# Recognition of a helical HPt surface by an antibody Fv

A helical surface that mixes hydrophobic and charged side chains poses a double problem. A binder must cover the nonpolar patches while leaving the neighbouring polar groups with either water or a new partner. The target here, an HPt domain-containing protein from Bacteroidota, presented such a surface, with aromatic and aliphatic residues set among serines, threonines, glutamates and lysines.

Target sequence: MSEKKYTSLTYLKEITGGEDEILKEFITMFFEQLPEFKDGLHEHLNAKRYKELGELAHKAKSSVMTFGMEDLGWKLKELQLKTQKLEDIDSYPDYVSEFDLVISHAERELQEEMDKLK

Starting Fv: VH: EVQLVESGGGLVQPGGSLRLSCAASGFDLEFSKTNWVRQAPGKGLEWVGEIRYNDFIETTHYAESVKGRFTISRDDSKNSLYLQMNSLKTEDTAVYYCARIPPAILKYSSPESREAPWGQGTTVTVSS VL: DIVMTQTPLSLSVTPGQPASISCKSSQSLEFEEGITLLNWVLQKPGQSPQRLIYEVSNRASGVPDRFSGSGSGTDFTLKISRVEAEDVGVYYCMQTLKGTTFGQGTKLEIK

This is the structural model for those sequences.
Amino acid sequence: MSEKKYTSLTYLKEITGGEDEILKEFITMFFEQLPEFKDGLHEHLNAKRYKELGELAHKAKSSVMTFGMEDLGWKLKELQLKTQKLEDIDSYPDYVSEFDLVISHAERELQEEMDKLK
Amino acid sequence: EVQLVESGGGLVQPGGSLRLSCAASGFDLEFSKTNWVRQAPGKGLEWVGEIRYNDFIETTHYAESVKGRFTISRDDSKNSLYLQMNSLKTEDTAVYYCARIPPAILKYSSPESREAPWGQGTTVTVSS
Amino acid sequence: DIVMTQTPLSLSVTPGQPASISCKSSQSLEFEEGITLLNWVLQKPGQSPQRLIYEVSNRASGVPDRFSGSGSGTDFTLKISRVEAEDVGVYYCMQTLKGTTFGQGTKLEIK
Repeated sequence: MSEKKYTSLTYLKEITGGEDEILKEFITMFFEQLPEFKDGLHEHLNAKRYKELGELAHKAKSSVMTFGMEDLGWKLKELQLKTQKLEDIDSYPDYVSEFDLVISHAERELQEEMDKLK
Repeated sequence: EVQLVESGGGLVQPGGSLRLSCAASGFDLEFSKTNWVRQAPGKGLEWVGEIRYNDFIETTHYAESVKGRFTISRDDSKNSLYLQMNSLKTEDTAVYYCARIPPAILKYSSPESREAPWGQGTTVTVSS
Repeated sequence: DIVMTQTPLSLSVTPGQPASISCKSSQSLEFEEGITLLNWVLQKPGQSPQRLIYEVSNRASGVPDRFSGSGSGTDFTLKISRVEAEDVGVYYCMQTLKGTTFGQGTKLEIK
């Protein structure tokens, strides 16, 4: 079986025209956003700020889906919807843990892609 | 269930301005390309411009014939797009449609997310 | 700019007979990963346009299987295996690779 790949630049290329300098700019913006998502999802979860957790999950969804992480994006949407109704609160840590796992792979992949751009 | 509805057409003098709306229901406009397309009386379809957006990225592109005069914007709270038309000319007279093109790469969780509806159109007449 | 050229511009067909419409683009419509961004759109009399075919050969929801698309690169074809009265209208090819451009349209009439 081929190694699982979590990210793709193909959507970003479709919407931006695909010039290397532009792609690098957007990857850099994503990397600059990551601390907000990583730290913020855990902070809101631990403080039981579930409204804020869902709002941040929604913001993270847009960013991860732009880089082809569709499965993670839909899980973040699920989390957002659950927090709006305070449903299945015991499941919220699993969503945040999956975010951390997928993002660890995505950071490596996107850094490799950025290193190829010039 | 999946629907686009244009509104805001009307009669306007050359040099005037008009704002068209495109409201989506049954799907989110996010990640899709949404086109404005026009059709002058008795003529074929002519692309006017496009927008793609989400909370991370927004891009717009315009046909050369309208660049600098037309602007596409959005209102996420209403799941709606707008076409602001300034410095209107008689050759801008047409029925204006909005139309969705789902992204080729991203998969959606539902069949409705893959739909590519066109609105019913709204008529703009630019004349003295 | 990508120019789309359709032939014929008008087509008169006896019901039950096949129809074929050609579309040529001024440059390749291939995108990454083998995806080709060529669509077919039908505008029936008095109606707004509707998408028939996307990515060369995929029928949109609700489109009968008598419609088929084929082609690659710069040359594309829409076929109707047996024309019915409800198929009357103007057919446009449409590229979405770089902006969006339409062919001139092919008017299909019943003979």

All structures and outcomes came from computational prediction, and none was confirmed by experiment. Each variant was compared with the parent sequence, meaning the best design up to that point. Binder residues carry the prefix VH or VL, and residues without a prefix belong to the target. Numbering runs sequentially along each chain and follows no antibody scheme.

## The loops facing target T10 and E14

The first variant combined VH A104->N in CDR-H3 with VL E32->Y in CDR-L1. The alanine had only grazed target E14, while the glutamate had rested against T10. When introduced into this binder, the pair was predicted to impair binding severely, and it was dropped. No reliable bound arrangement emerged, so the contacts could not explain the loss or assign it to either mutation.

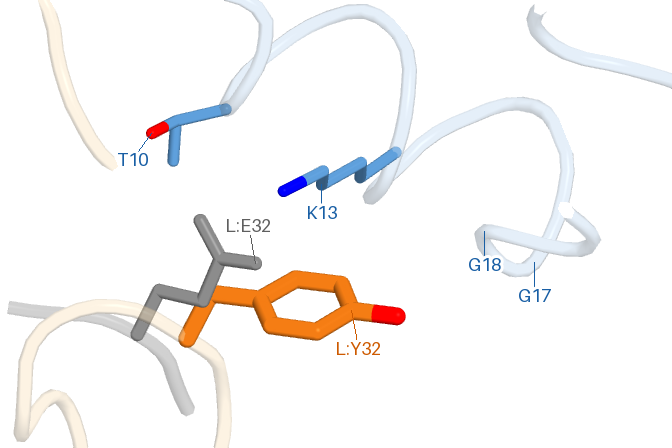
VL E32->Y near target T10, K13, G17 and G18, with the old side chain gray, the new one orange and target residues blue, as in every close-up. Throughout, dashed lines are the polar contacts of just the one model drawn; some don't hold up in repeat predictions, and the text doesn't count them.

## CDR-H2 and the patch around target F26

VH E30->D was paired with VH F56->V. The CDR-H1 glutamate had formed a salt bridge with target K61 and a hydrogen bond to S62. The phenylalanine had occupied a pocket lined by F26, M29, F30, Q33, S62, S63, T66 and F67. The predicted binding outlook was negative, and the parent sequence was kept. The variant could not be placed on the target with confidence. Both side chains had been shortened, so a strained salt bridge, an underfilled pocket or both may have been responsible.

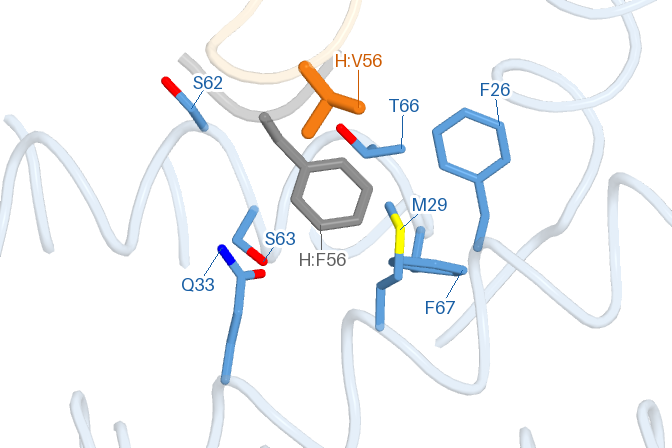
VH F56->V among target F26, M29, Q33, S62, S63, T66 and F67.

VH F56->S and VH I57->S changed the same phenylalanine together with its neighbour, which had lain against target I15 and F26. Carrying both serines, the binder formed a far weaker modelled interaction than the parent sequence, and neither was retained. Its position on the target was again uncertain. Small hydroxyl-bearing side chains probably could not replace the nonpolar surface that the original pair had buried.

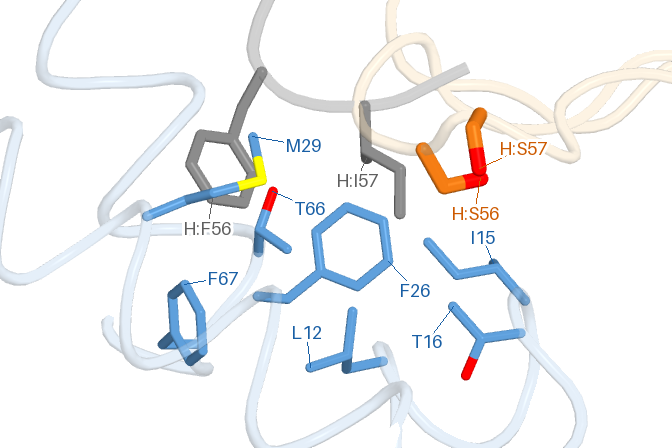
VH F56->S and VH I57->S, laid onto the pose of the parent sequence, near target I15, F26, M29, T66 and F67.

## The surface around target Y11, I15 and M65

VH R52->F in CDR-H2 came with VH L106->F in CDR-H3. The arginine had stretched along target E14 and I15, forming a salt bridge with the former, while the leucine had made only marginal contact with E70. According to the structural model, the two mutations greatly increased binding, and this variant became the parent sequence.

VH F52 now met Y11 and I15, and VH F106 met Y11 and M65. Nearby, VH K33 gained contact with I15 and a hydrogen bond to the E14 backbone, while VH E30 lost its bond to S62. Enclosing the target tyrosine and its nonpolar neighbours with aromatic rings plausibly outweighed the lost salt bridge, although neither mutation could be credited alone.

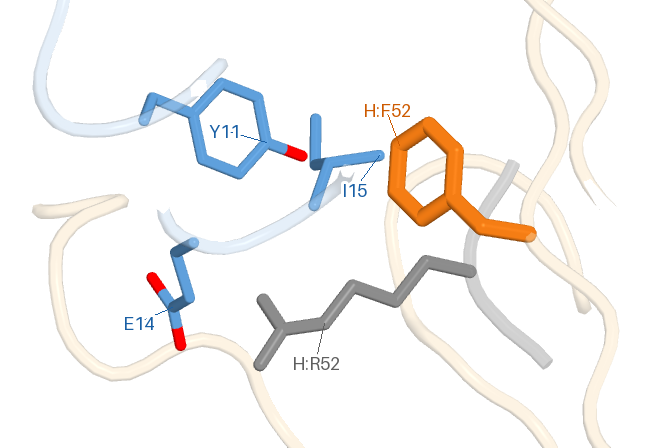
VH R52->F beside target Y11, E14 and I15.

The next variant carried VH F31->S and VH T59->R. The CDR-H1 phenylalanine had touched target K61 and S62 and bonded to Y11 through its backbone, while the CDR-H2 threonine had only brushed I15 and F26. With these mutations, the binder was predicted to rank alongside the parent sequence, which stayed in place. The serine kept the backbone hydrogen bond, and the arginine reached T16 and F26. Either the ring contributed little or the new contacts offset its removal.

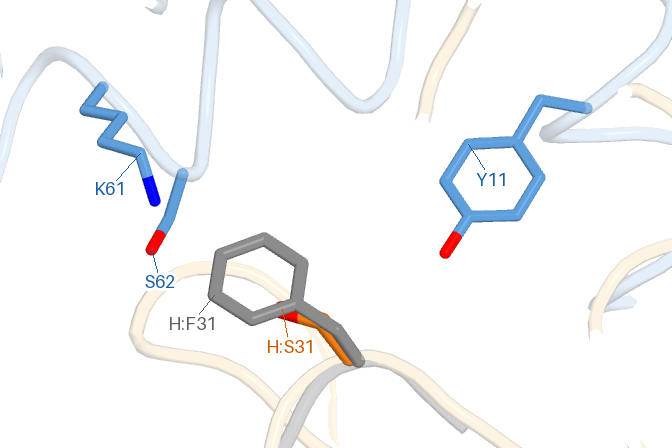
VH F31->S beside target Y11, K61 and S62.

VH F31->M replaced the same ring, this time with VH I105->L, at a CDR-H3 position that had contacted target T10 and Y11. When this pair was examined, computed binding was diminished, and it was set aside. The methionine kept the backbone bond and leaned on Y11 instead of K61 and S62. The leucine retained only T10, and VH Y108 picked up M65. Altered packing around Y11 may have been costly, but the two effects were not separated.

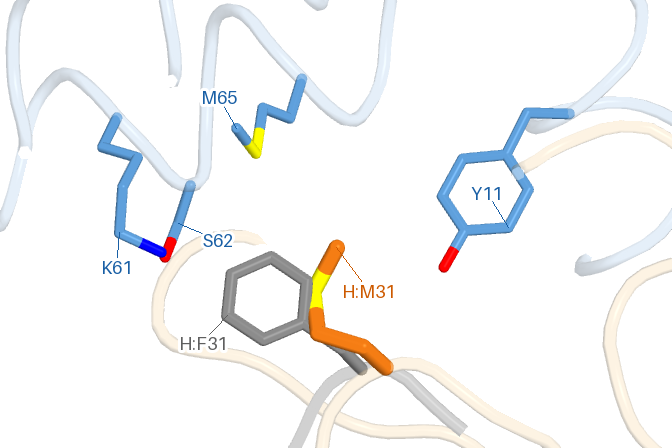
VH F31->M with target Y11, K61, S62 and M65.

VH A104->Y and VH F106->I shifted the aromatic ring along CDR-H3. The alanine backbone had bonded to target E14, and the phenylalanine had spanned Y11 and M65. Introduced together, they had no appreciable effect on predicted binding and were not adopted. The tyrosine preserved the backbone bond and added packing against E14, whereas the isoleucine held Y11 but gave up M65. A gain and a loss may have cancelled.

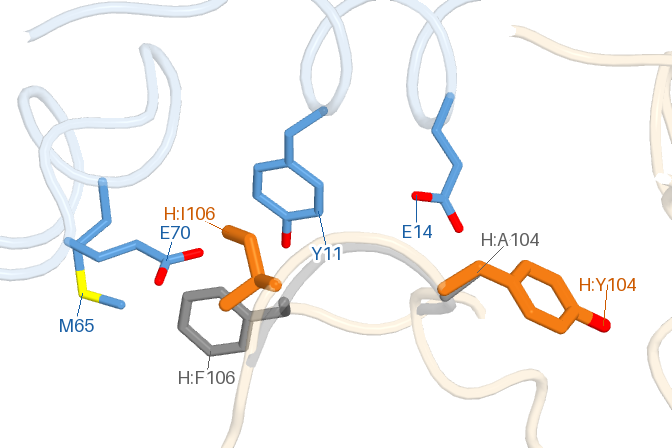
VH F106->I and VH A104->Y near target Y11, E14, M65 and E70.

## The polar rim and CDR-L1

VH D55->N and VH K107->H each replaced a charged residue. The CDR-H2 aspartate had lain against target K59 and made a backbone hydrogen bond to S62, and the backbone of the CDR-H3 lysine had bonded to E70. The computed outlook for binding was unfavourable, so both charges stayed. The asparagine kept the S62 bond and traded K59 for a hydrogen bond to H58, while the histidine scarcely reached E70. Each original residue had faced an opposite charge, which suggested a loss of electrostatic complementarity at one or both positions.

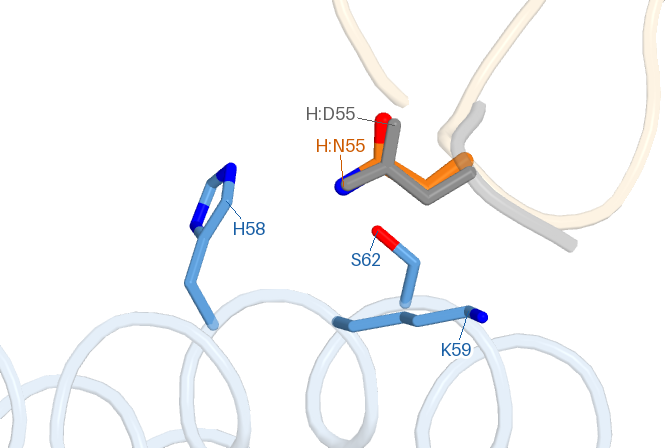
VH D55->N beside target H58, K59 and S62.

VH I57->V was combined with VL F31->L. The isoleucine had contacted target F26, and the phenylalanine had covered T10, K13 and E14. Carrying the smaller residues, the binder matched the parent sequence in predicted affinity and did not replace it. Both kept their predecessors' partners, although VL E32 lost a salt bridge to K13. A somewhat smaller hydrophobic group appeared sufficient at each position.

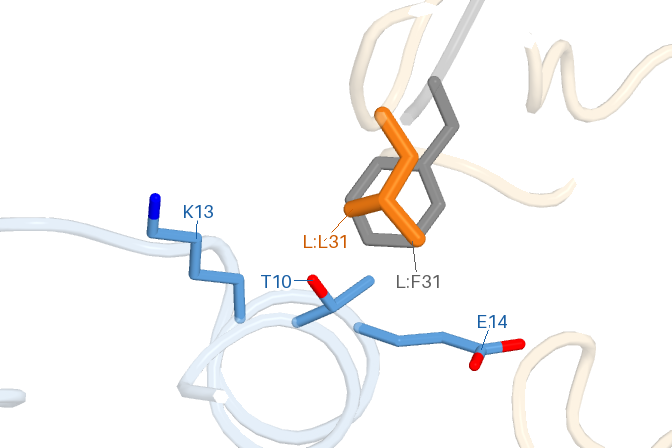
VL F31->L against target T10, K13 and E14.

VL E30->L altered a CDR-L1 residue that had no persistent contact with the target. According to the model, it left binding unaffected, and the glutamate was retained. The leucine found no partner either, as would be expected outside the interface.

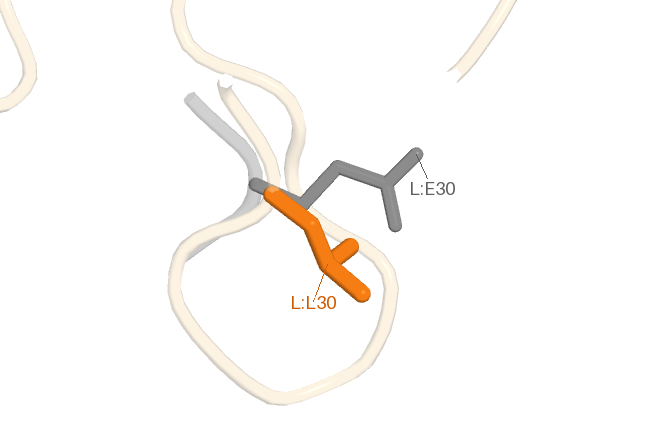
VL E30->L, with no target residue near enough to be drawn.

VH I105->G was then combined with VL F31->L, removing the side chain that had met target T10 and Y11 and shrinking the one over T10, K13 and E14. With this pair, the binder was expected to rank level with the parent sequence, which was kept. The glycine backbone bonded to E14, and the leucine lost T10. VH E30 and VH N54 gained hydrogen bonds to S62 and Y11 respectively, but VH K33 let go of E14 and I15. The contacts seemed to have been redistributed without net benefit.

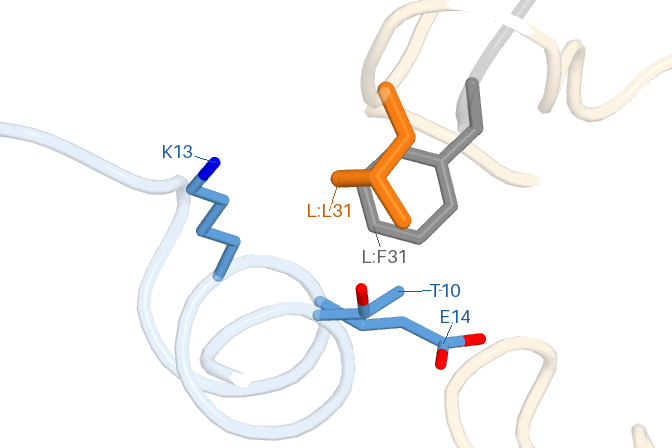
VL F31->L, one mutation of this pair, near target T10, K13 and E14.

## CDR-H3 between target T10 and W74

VH S109->I enlarged a residue that had made no consistent contact with the target. Examined alone, it left computed binding essentially unchanged and was not carried forward. The isoleucine also failed to engage the target, though VH F106 gained contact with G68. Added hydrophobicity apparently offered little without a surface to bury it against.

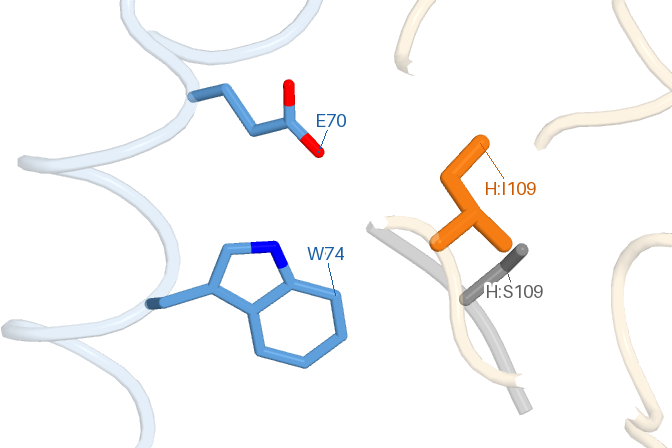
VH S109->I near target E70 and W74.

VH I105->H put a polar ring in place of the isoleucine that had touched target T10 and Y11. Introduced into this binder, it had no evident effect on modelled binding, and the parent sequence stood. The histidine kept only T10, suggesting that side-chain contact with Y11 was dispensable at this position.

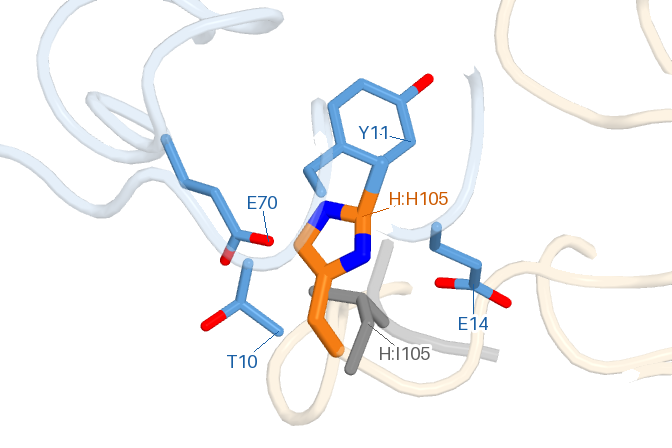
VH I105->H with target T10, Y11, E14 and E70.

## The F26 pocket and the helix bearing I15

VH F52->W and VH F56->L enlarged one CDR-H2 ring and removed another. The first had contacted target Y11 and I15, and the second had filled the pocket around F26 and F67. The binding outlook was predicted to be negative, and both phenylalanines were kept. The tryptophan added E14 and a hydrogen bond to Y11, but VH K33 lost its hold on E14 and I15, and the leucine reached only S63 and T66. An underfilled pocket would agree with the earlier valine and serine variants, although VH F56 was never changed alone.

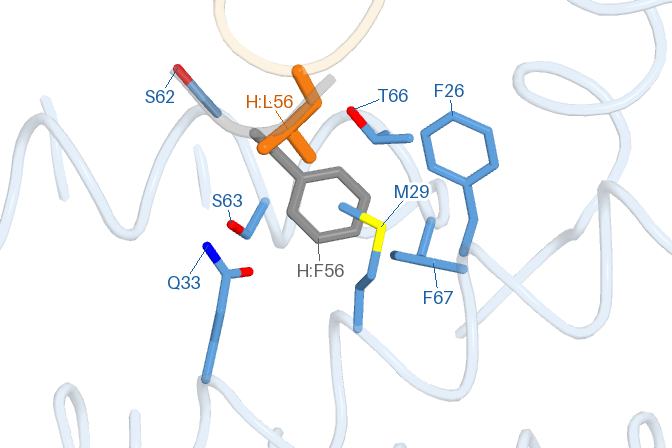
VH F56->L among target F26, M29, Q33, S62, S63, T66 and F67.

VL E32->S shortened a glutamate that had lain against target T10 and K13, with a hydrogen bond to the former and a salt bridge to the latter. Carrying the serine, the binder formed a predicted interaction about as strong as that of the parent sequence, which remained unchanged. Only a glancing contact with T10 survived. The lost polar interactions may have done little more than repay the cost of displacing water.

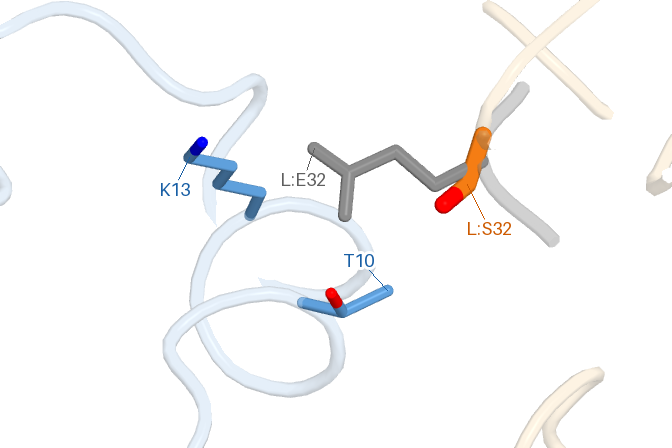
VL E32->S beside target T10 and K13.

VH K33->F in CDR-H1 was paired with VH S109->R. The lysine had rested on target I15 and bonded to the backbone of E14 and I15, while the serine had lacked a steady partner. In the structural model, the pair increased binding, and it was carried into the parent sequence. The phenylalanine covered E14 and I15, the arginine lay against W74, and VH I57 regained I15. Better burial of I15 could have helped, as could the longer reach of arginine, whose flat cationic group suits a tryptophan ring. Their shares remained unresolved.

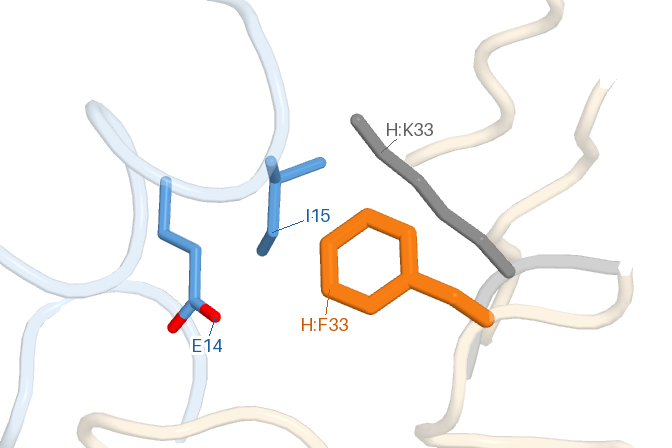
VH K33->F beside target E14 and I15.

## The CDR-H3 backbone and target Y11

VH I105->G was next made alone. In this parent sequence, the isoleucine had touched target T10, Y11 and E14 and bonded to E14 through its backbone. With glycine, the binder was predicted to rank above the parent sequence, and the mutation was kept.

The backbones of VH G105 and VH F106 both bonded to Y11, VH F106 reached W74, and VH N54 gained a hydrogen bond to the S62 backbone. In exchange, VH F52 lost Y11 and VH F31 lost S62. Glycine probably let the loop settle more closely around Y11. It had brought no gain earlier, alongside VL F31->L and before VH F33 and VH R109 were present, so its value appeared to depend on its surroundings.

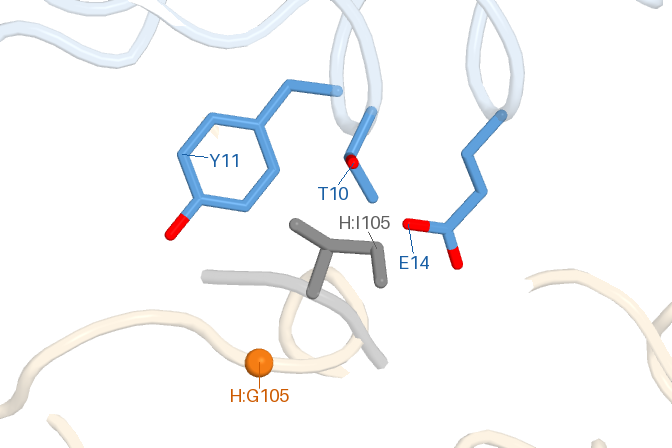
VH I105->G near target T10, Y11 and E14.

## The interface as a whole

The best design carried VH K33->F, VH R52->F, VH I105->G, VH L106->F and VH S109->R, with VL unchanged. Its interface was modelled with confidence, and its predicted binding was far better than that of the starting Fv.

Final Fv: VH: EVQLVESGGGLVQPGGSLRLSCAASGFDLEFSFTNWVRQAPGKGLEWVGEIFYNDFIETTHYAESVKGRFTISRDDSKNSLYLQMNSLKTEDTAVYYCARIPPAGFKYRSPESREAPWGQGTTVTVSS VL: DIVMTQTPLSLSVTPGQPASISCKSSQSLEFEEGITLLNWVLQKPGQSPQRLIYEVSNRASGVPDRFSGSGSGTDFTLKISRVEAEDVGVYYCMQTLKGTTFGQGTKLEIK

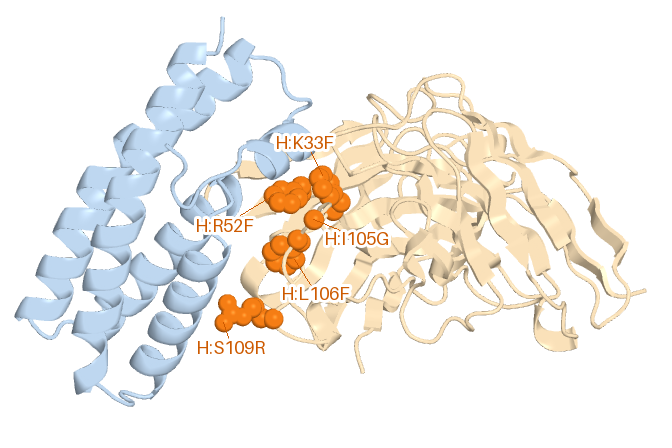
The whole final complex, with the target pale blue, the binder pale orange and side chains that differ from the start shown as orange spheres.

The predictions favoured a binder that covered this target's nonpolar patches with aromatic rings. VH F56 filled the pocket around F26 and F67, flanked by a branched hydrophobic residue at VH 57. VH F33 and VH F52 covered I15, and VH F106 spanned Y11, M65 and W74. In that setting, glycine was preferred at VH 105, where the loop backbone bonded to Y11.

Around this core, the favoured design matched polar groups with partners: VH E30 with K61, VH N54 with S62 and T66, and VH K107 and VH R109 with D71. It also kept an acidic residue at VH 55. CDR-L1 tolerated leucine at VL 30 or VL 31 and serine at VL 32.

On the evidence of paired mutations, the predictions argued against shrinking VH F56, neutralising VH D55 and VH K107 together, combining VH F31->M with VH I105->L, and combining VH A104->N with VL E32->Y. Hydrophobic side chains that did not reach the target brought no predicted benefit.